The starting design was a 119-residue nanobody (VHH) directed against an ABM domain-containing protein, and it could not be placed on that target in any reliable orientation. The target sequence used here may represent a single domain of the protein.

Target sequence: MILEVAVLDVIAGRTPQFEINFNMAKKLISSIEGFADLQLQRCLEQPNRYILLVNWDTLESHTTGFRQSAVYQEWKKLLHEFYNPFPVVQHYELINEA

Starting nanobody sequence: QVQLQESGGGLVQAGGSLRLSCAASGISVSIYNAAWYRQTPGKQRERIAIIYLSGNTYYVDSVKGRFTISRDDAKNTMYLQMNSLIPEDTAVYYCNLIGYAYGRLGDFWGRGTQVTVSS

Predicted complex (target, then binder):
Amino acid sequence: MILEVAVLDVIAGRTPQFEINFNMAKKLISSIEGFADLQLQRCLEQPNRYILLVNWDTLESHTTGFRQSAVYQEWKKLLHEFYNPFPVVQHYELINEA
Amino acid sequence: QVQLQESGGGLVQAGGSLRLSCAASGISVSIYNAAWYRQTPGKQRERIAIIYLSGNTYYVDSVKGRFTISRDDAKNTMYLQMNSLIPEDTAVYYCNLIGYAYGRLGDFWGRGTQVTVSS
């Protein structure tokens, strides 16, 4: 299980439409083999900022399976117009939990 | 028009088995991932099993080892074999076809079938 993390900075005034489009986009990514689950959380201190957390079975499920799919092109069409700046995406493995 | 129709639900005693079927018309199951969801009153619908185009399957922990998803492309039908049923399996079960084909997302649902597991 690998955690994808992206901090999303959404253009001011566009957050309602971003959230509507995200409801569609989550169905796209959920159709990819190796997808486990996701959360989209909104930052309380900066209302145009979100964190996207996605659990994948393997790193390759995200980087090859999703990112090289035709589904990813539709993901971009739904979401990329809202980002300023574009997010840095990083992957984490679990080291400890309580 | 696209229709998914579940069948095989009903009342069953704990420890028993059911086989759900989902027949598709107006769409081919062979080009989509096939999934089963369930919903209990007051909760959100949860995906409990999926079979991908690759043939690989995934199950949530609560049904793993007891439920088996399959599909028959020639009959345009998908199935859920449910064994060792427990009262917690009581829910409305929905079939779902989801995936990207013909340049767009397909996301198709059946109307649901009730499964009730009595003690």
């Amino acid at each position: 299980m690998i955690l994808e993390v992206a901090v999303l900075d959404v253009i001011a005034g566009r957050t309602p439409q971003f959230e509507i489009n995200f409801n569609m986009a989550k169905k796209l990514i959920s159709s990819i083999e190796g997808f486990a689950d996701l959360q989209l959380q909104r930052c309380l201190e900066q209302p145009n900022r979100y964190i996207l957390l996605v659990n994948w079975d393997t790193l390759e499920s995200h980087t090859t399976g999703f990112r090289q799919s035709a589904v990813y092109q539709e993901w971009k069409k739904l979401l990329h117009e809202f980002y300023n700046p574009f997010p840095v995406v990083q992957h984490y493995e679990l080291i400890n939990e309580a | 028009q696209v229709q998914l129709q579940e069948s095989g639900g009903g009342l069953v005693q704990a420890g028993g088995s059911l086989r759900l079927s989902c027949a598709a018309s107006g769409i081919s199951v062979s080009i989509y991932n096939a999934a089963w969801y369930r919903q209990t009153p007051g909760k959100q619908r949860e995906r409990i099993a999926i079979i991908y185009l690759s043939g690989n399957t995934y199950y949530v922990d609560s049904v793993k080892g007891r439920f088996t998803i399959s599909r028959d492309d020639a009959k345009n039908t998908m199935y859920l074999q449910m064994n060792s049923l427990i009262p917690e399996d009581t829910a409305v079960y929905y079939c779902n076809l989801i995936g990207y084909a013909y340049g767009r997302l397909g996301d198709f649902w059946g109307r649901g079938t009730q499964v009730t597991v009595s003690s």

All structures and changes in binding described here were computed; none was measured. Residues were numbered sequentially along each chain, not by an antibody scheme. Each candidate carried one or more replacements in the nanobody and was compared with the working design, the best sequence up to that point.

The first candidate, p.Tyr100Trp in CDR3, was a better predicted binder than the starting design. The nanobody now adopted a defined pose, with Trp100 lying against Leu28, Val71 and Glu74 in the target's helices. The larger indole ring may have covered this partly hydrophobic patch more effectively than the phenol of tyrosine. This candidate became the working design.

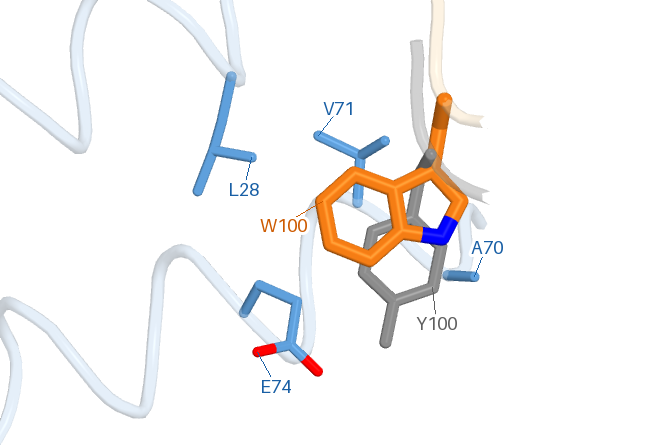
The p.Tyr100Trp replacement with target Leu28, Ala70, Val71 and Glu74; in the close-ups the old side chain is gray, the new one orange and target residues blue. Throughout, dashed lines are the polar contacts of just the one model drawn; the text goes by what most predictions agree on, which may be fewer bonds.

Predicted affinity was lower for p.Ile98Lys + p.Trp100Leu, both in CDR3. Ile98 had rested against target Ser31 and Trp100 against the helical patch, but the candidate had no dependable pose. A new charge at position 98, the loss of the aromatic ring at 100, or both could have been responsible. Neither replacement was kept.

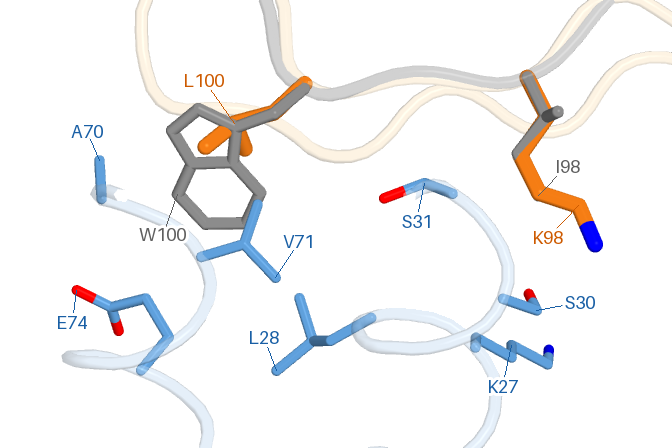
The p.Ile98Lys + p.Trp100Leu candidate laid onto the earlier design's pose, with target Lys27, Leu28, Ser30, Ser31, Ala70, Val71 and Glu74.

The single replacement p.Ile98Arg was computed to be strongly unfavorable and was discarded. Whereas isoleucine had made contact with target Ser31, the arginine variant could not be positioned with confidence. A long, positively charged side chain was probably hard to accommodate against this helix, particularly with target Lys27 nearby.

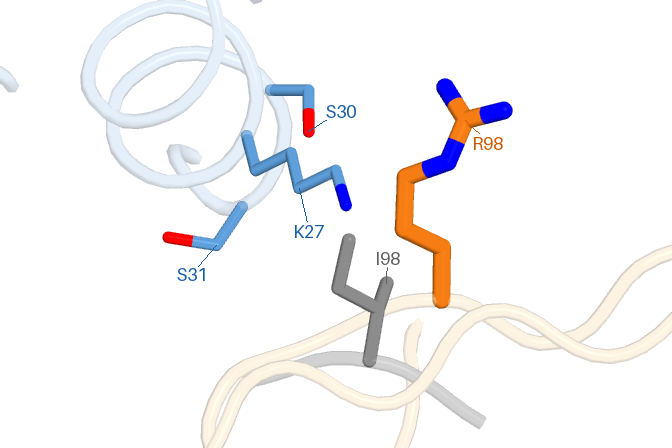
The p.Ile98Arg replacement with target Lys27, Ser30 and Ser31.

With p.Tyr52Trp + p.Trp100Phe, predicted affinity was much higher. In CDR2, Tyr52 had lain against target Glu33, and Trp52 extended this contact to Ile32 in the same loop. In CDR3, Phe100 retained target Leu28, Val71 and Glu74 and added Ala70, while elsewhere binder Tyr58 lost its contact with target Asp57. Both new rings reached additional nonpolar residues, a plausible source of the gain, although their contributions could not be separated. Both were carried into the working design.

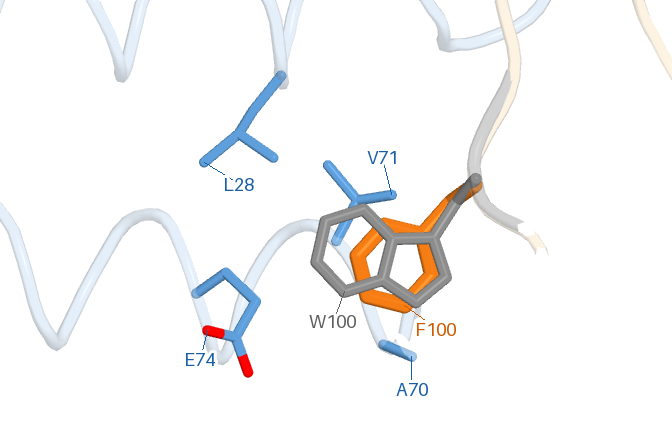
The p.Trp100Phe replacement with target Leu28, Ala70, Val71 and Glu74.

In CDR2, p.Asn56Gly was predicted to be deleterious. Asn56 had formed a hydrogen bond with target Glu33, whereas glycine only grazed that residue. Removing a polar partner of the glutamate, and perhaps making the binder's loop more flexible, may have contributed to the loss. Asn56 was retained.

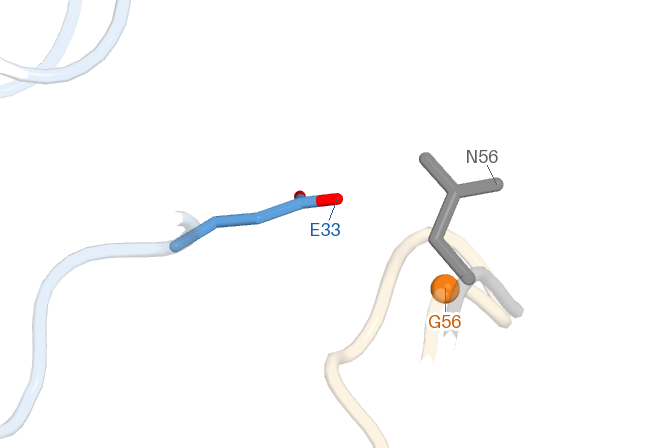
The p.Asn56Gly replacement with target Glu33.

The candidate p.Tyr58Leu + p.Phe100Leu was a poorer predicted binder and was set aside. Tyr58, in CDR2, had contacted target Met1 and Ala36, of which leucine reached only Ala36. Leu100 kept target Ala70 and Val71 but gave up Leu28 and Glu74. New contacts from binder Arg47, Trp52 and Ile98 to target Phe35, Gly34 and Lys27, respectively, apparently did not make up for exchanging two broad rings for smaller aliphatic side chains.

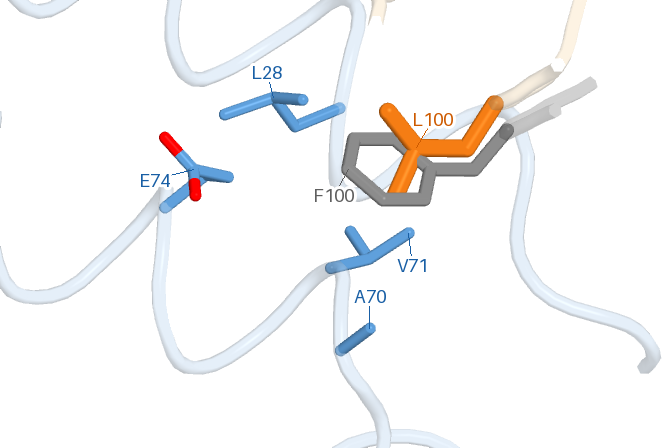
The p.Phe100Leu replacement with target Leu28, Ala70, Val71 and Glu74.

Introducing p.Asn56His lowered predicted affinity, and the working design stayed as it was. Histidine formed a hydrogen bond with target Glu33, as asparagine had, so the contacts did not account for the difference. The bulkier imidazole may have made that bond with less suitable geometry.

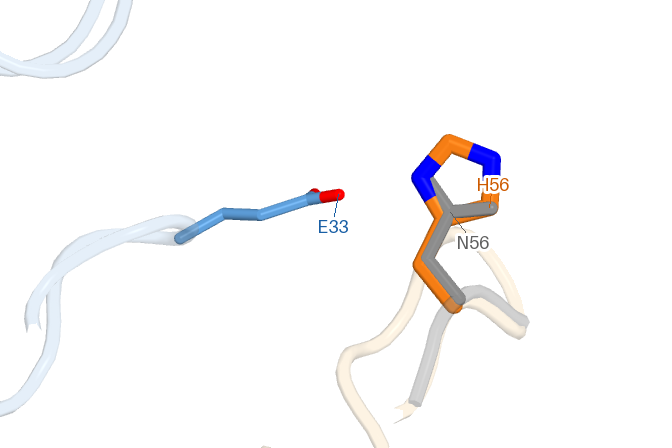
The p.Asn56His replacement with target Glu33.

The replacement p.Tyr58Trp was computed to be unfavorable. Tyrosine had sat against target Met1 and the strand residue Ala36; tryptophan engaged neither and made only glancing contact with target Asp57. The larger ring seemingly did not fit where the tyrosine had lain, so extra aromatic surface did not translate into extra contact. Tyr58 was kept.

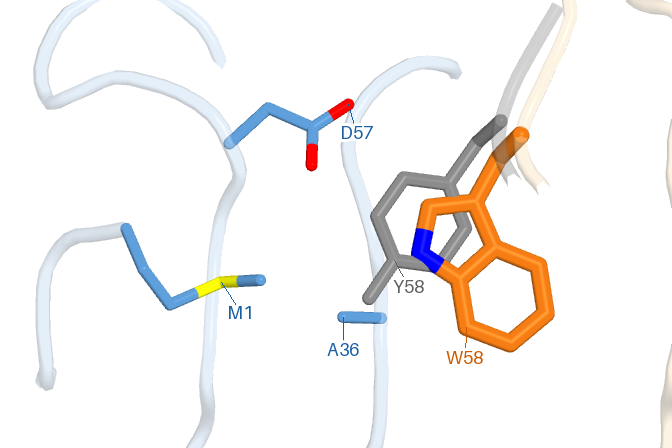
The p.Tyr58Trp replacement with target Met1, Ala36 and Asp57.

For p.Leu105Tyr in CDR3, predicted affinity was much lower, and leucine was retained. Both side chains contacted target Lys27 and Leu28, so no lost partner explained so large an effect. One possibility was that leucine matched the surface formed by target Leu28 and the aliphatic part of Lys27 better than a long, flat ring with a polar tip.

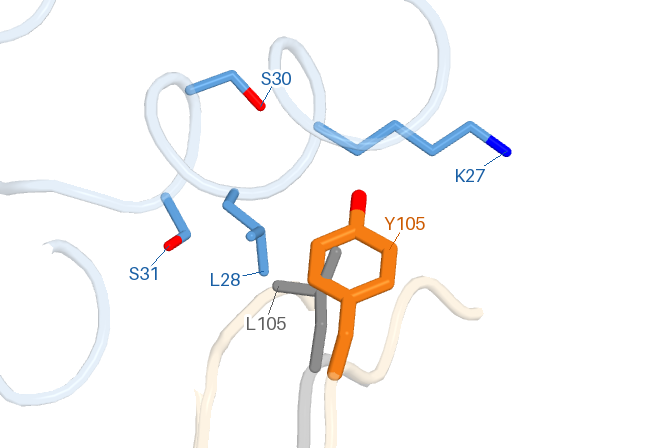
The p.Leu105Tyr replacement with target Lys27, Leu28, Ser30 and Ser31.

A poorer predicted binder resulted from p.Asn56Ser, which was not adopted. The serine still formed a hydrogen bond with target Glu33. Together with the histidine result, this suggested that the mere presence of the bond was insufficient, and that the reach and shape of the asparagine amide mattered.

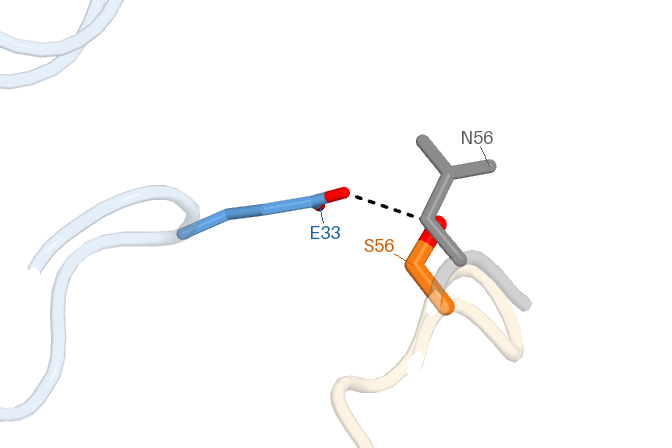
The p.Asn56Ser replacement with target Glu33.

The pair p.Asn56Phe + p.Gly99Asn was predicted to be strongly deleterious and was dropped. In the working design, Asn56 bonded to target Glu33 and Gly99, in CDR3, brushed target Ser31; the candidate had no well-defined binding mode. A phenyl ring could not donate a hydrogen bond to the glutamate, and asparagine at 99 might have altered the CDR3 backbone, but neither effect was isolated.

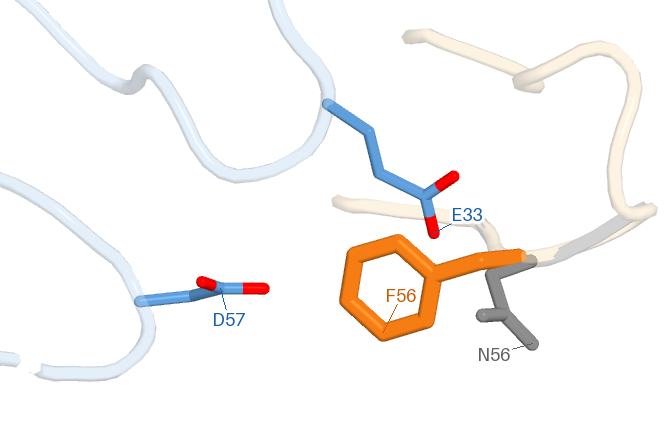
The p.Asn56Phe replacement, with the candidate laid onto the earlier design's pose, beside target Glu33 and Asp57.

The candidate p.Ser54Arg + p.Leu105Pro was a far poorer predicted binder. Ser54, in CDR2, had supplied another hydrogen bond to target Glu33, and Leu105 had leaned on target Lys27 and Leu28. After the replacements, the nanobody's placement was uncertain. Arginine may have been too large despite a charge complementary to the glutamate, or proline may have distorted CDR3. Neither was carried forward.

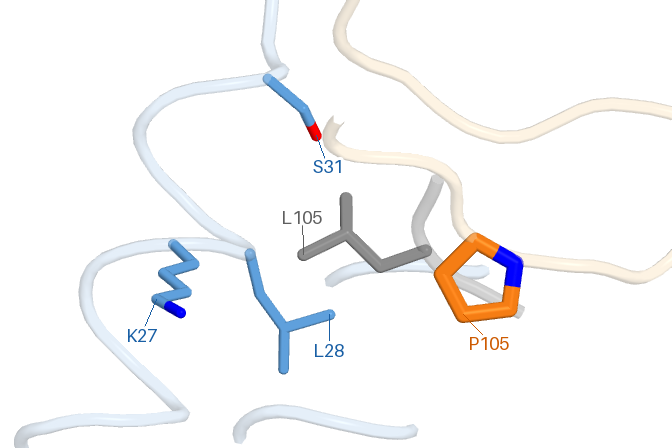
The p.Leu105Pro replacement, with the candidate laid onto the earlier design's pose, beside target Lys27, Leu28 and Ser31.

Predicted affinity was lower with p.Ser54Ala + p.Tyr58Asn, leaving the working design unchanged. Without the hydroxyl, Ala54 lost the hydrogen bond to target Glu33 and scarcely met that residue. Asn58 traded the tyrosine's contacts with target Met1 and Ala36 for a hydrogen bond to target Asp57. The new polar contact appeared not to offset the combined losses.

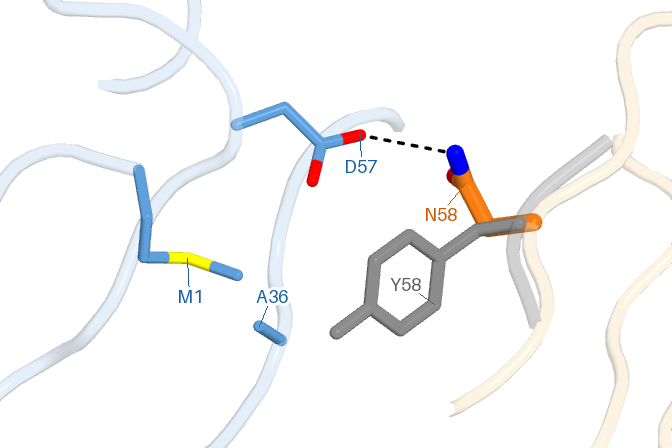
The p.Tyr58Asn replacement with target Met1, Ala36 and Asp57.

On its own, p.Phe100Ile was computed to be highly unfavorable. Phenylalanine had spanned target Leu28, Ala70, Val71 and Glu74, whereas isoleucine reached only Val71, although binder Ile98 gained a contact with target Lys27. Hydrophobicity alone thus seemed insufficient at position 100, where a short, β-branched side chain could not bridge the helical patch as a ring did. Phe100 remained in place.

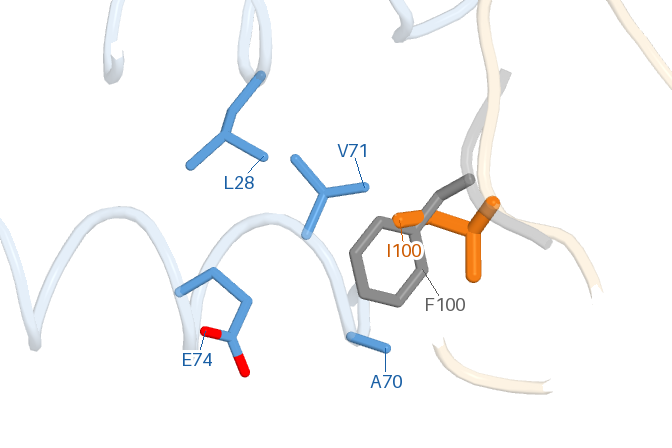
The p.Phe100Ile replacement with target Leu28, Ala70, Val71 and Glu74.

Combining p.Ser54Gly + p.Leu105Val gave a much poorer predicted binder, which was rejected. Ser54 had bonded to target Glu33 and Leu105 had contacted target Lys27 and Leu28, but no reliable complex emerged for the candidate. Glycine lacked the hydroxyl and valine was shorter than leucine, so either or both may have loosened the hold on the target.

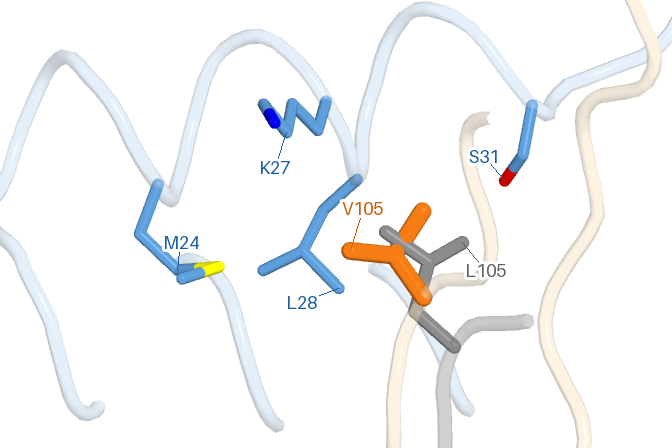
The p.Leu105Val replacement with target Met24, Lys27, Leu28 and Ser31.

The replacement p.Asn56Ile was predicted to be deleterious and was not kept. Although similar in size to asparagine, isoleucine had no side-chain donor, and the hydrogen bond to target Glu33 gave way to marginal contact. This was consistent with a position that depended on both polarity and shape.

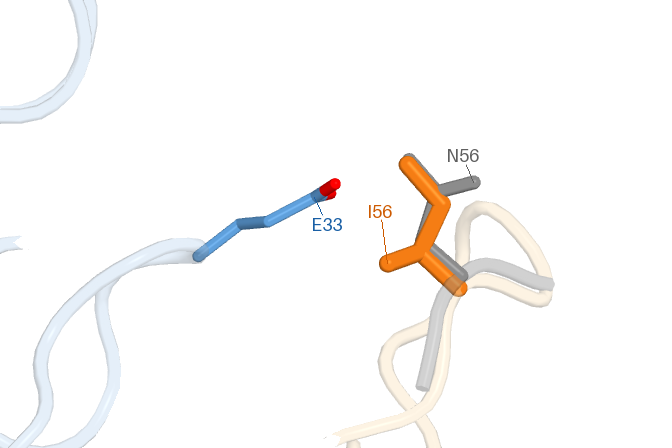
The p.Asn56Ile replacement with target Glu33.

In CDR3, p.Gly99Arg was predicted to be beneficial and entered the working design. Glycine had only skimmed target Ser31, and arginine made no persistent contact with the target, although binder Trp52 now also reached target Ser31. No direct interaction of the arginine explained the gain. An influence on CDR3 conformation, or longer-range attraction to the target's acidic residues, was possible but not established.

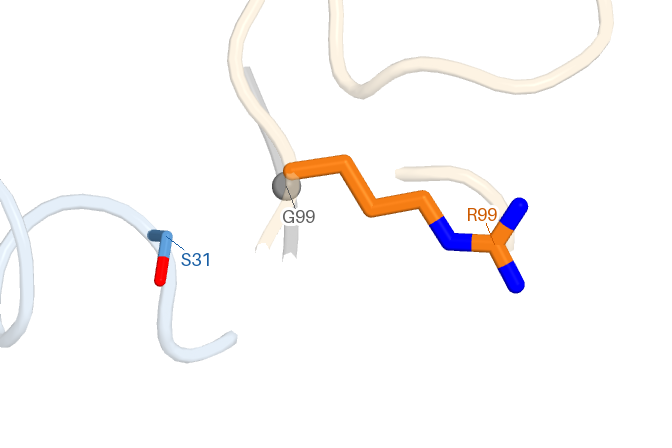
The p.Gly99Arg replacement with target Ser31.

Predicted affinity was far lower after p.Trp52Lys, so tryptophan was retained. The indole had covered target Ser31, Ile32 and Glu33, where a helix ran into a loop, and with lysine the nanobody found no settled orientation. The prospect of a salt bridge to target Glu33 was apparently no substitute for a broad aromatic surface.

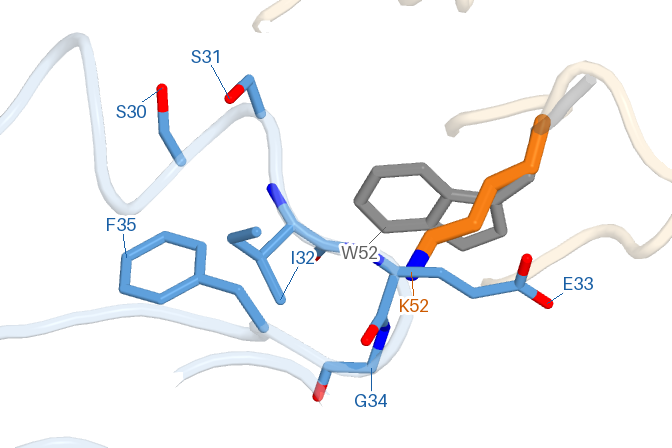
The p.Trp52Lys candidate laid onto the earlier design's pose, with target Ser30, Ser31, Ile32, Glu33, Gly34 and Phe35.

The CDR1 replacement p.Ser28Thr was predicted to be essentially neutral and was not adopted. Neither serine nor threonine at this binder position made lasting contact with the target. The contact between binder Trp52 and target Ser31 disappeared at no evident cost, which argued against that contact as the explanation for the benefit of p.Gly99Arg.

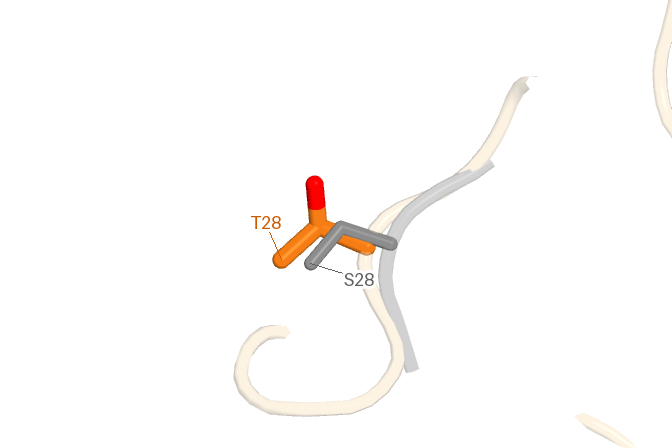
The p.Ser28Thr replacement, with no target residue close enough to be drawn.

The best design overall was p.Tyr52Trp + p.Gly99Arg + p.Tyr100Phe relative to the starting nanobody. It was a far better predicted binder than the start, and its interface was modelled with confidence.

Final nanobody sequence: QVQLQESGGGLVQAGGSLRLSCAASGISVSIYNAAWYRQTPGKQRERIAIIWLSGNTYYVDSVKGRFTISRDDAKNTMYLQMNSLIPEDTAVYYCNLIRFAYGRLGDFWGRGTQVTVSS

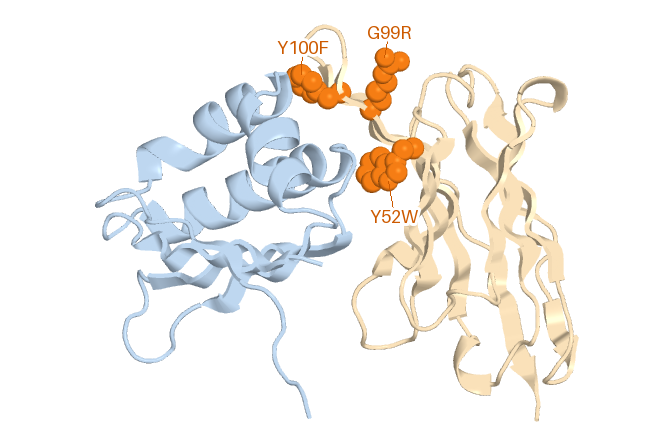
The whole final complex, with the target in pale blue, the binder in pale orange and the side chains that differ from the start as orange spheres.

Taken together, the predictions favored a binder that covered the target's helical patch with well-fitted hydrophobic side chains from CDR3. Binder position 100 called for an aromatic ring across target Leu28, Ala70, Val71 and Glu74: tryptophan improved on tyrosine, phenylalanine served in the best design, and every candidate with leucine or isoleucine there fared worse. Isoleucine was preferred at 98, against target Ser31, and leucine at 105, against target Lys27 and Leu28. Arginine was favored over glycine at 99, where it had no stable partner on the target.

Along the adjoining target loop and strand, the predictions favored aromatic packing combined with small polar donors. Binder Trp52 covered target Ser31 to Glu33, binder Tyr58 lay against target Met1 and Ala36, and binder Ser54 and Asn56 both formed hydrogen bonds with target Glu33. Asparagine outperformed every alternative tried at 56, whereas the case for Ser54 rested only on paired replacements. Framework Arg47, which was never varied, bonded to the backbone of target Phe35 and Ala36. The changes to avoid, according to the predictions, were a positive charge at binder packing positions 52 and 98, an aliphatic residue at 100, bulkier rings at 58 and 105, and disturbance of the donors around target Glu33.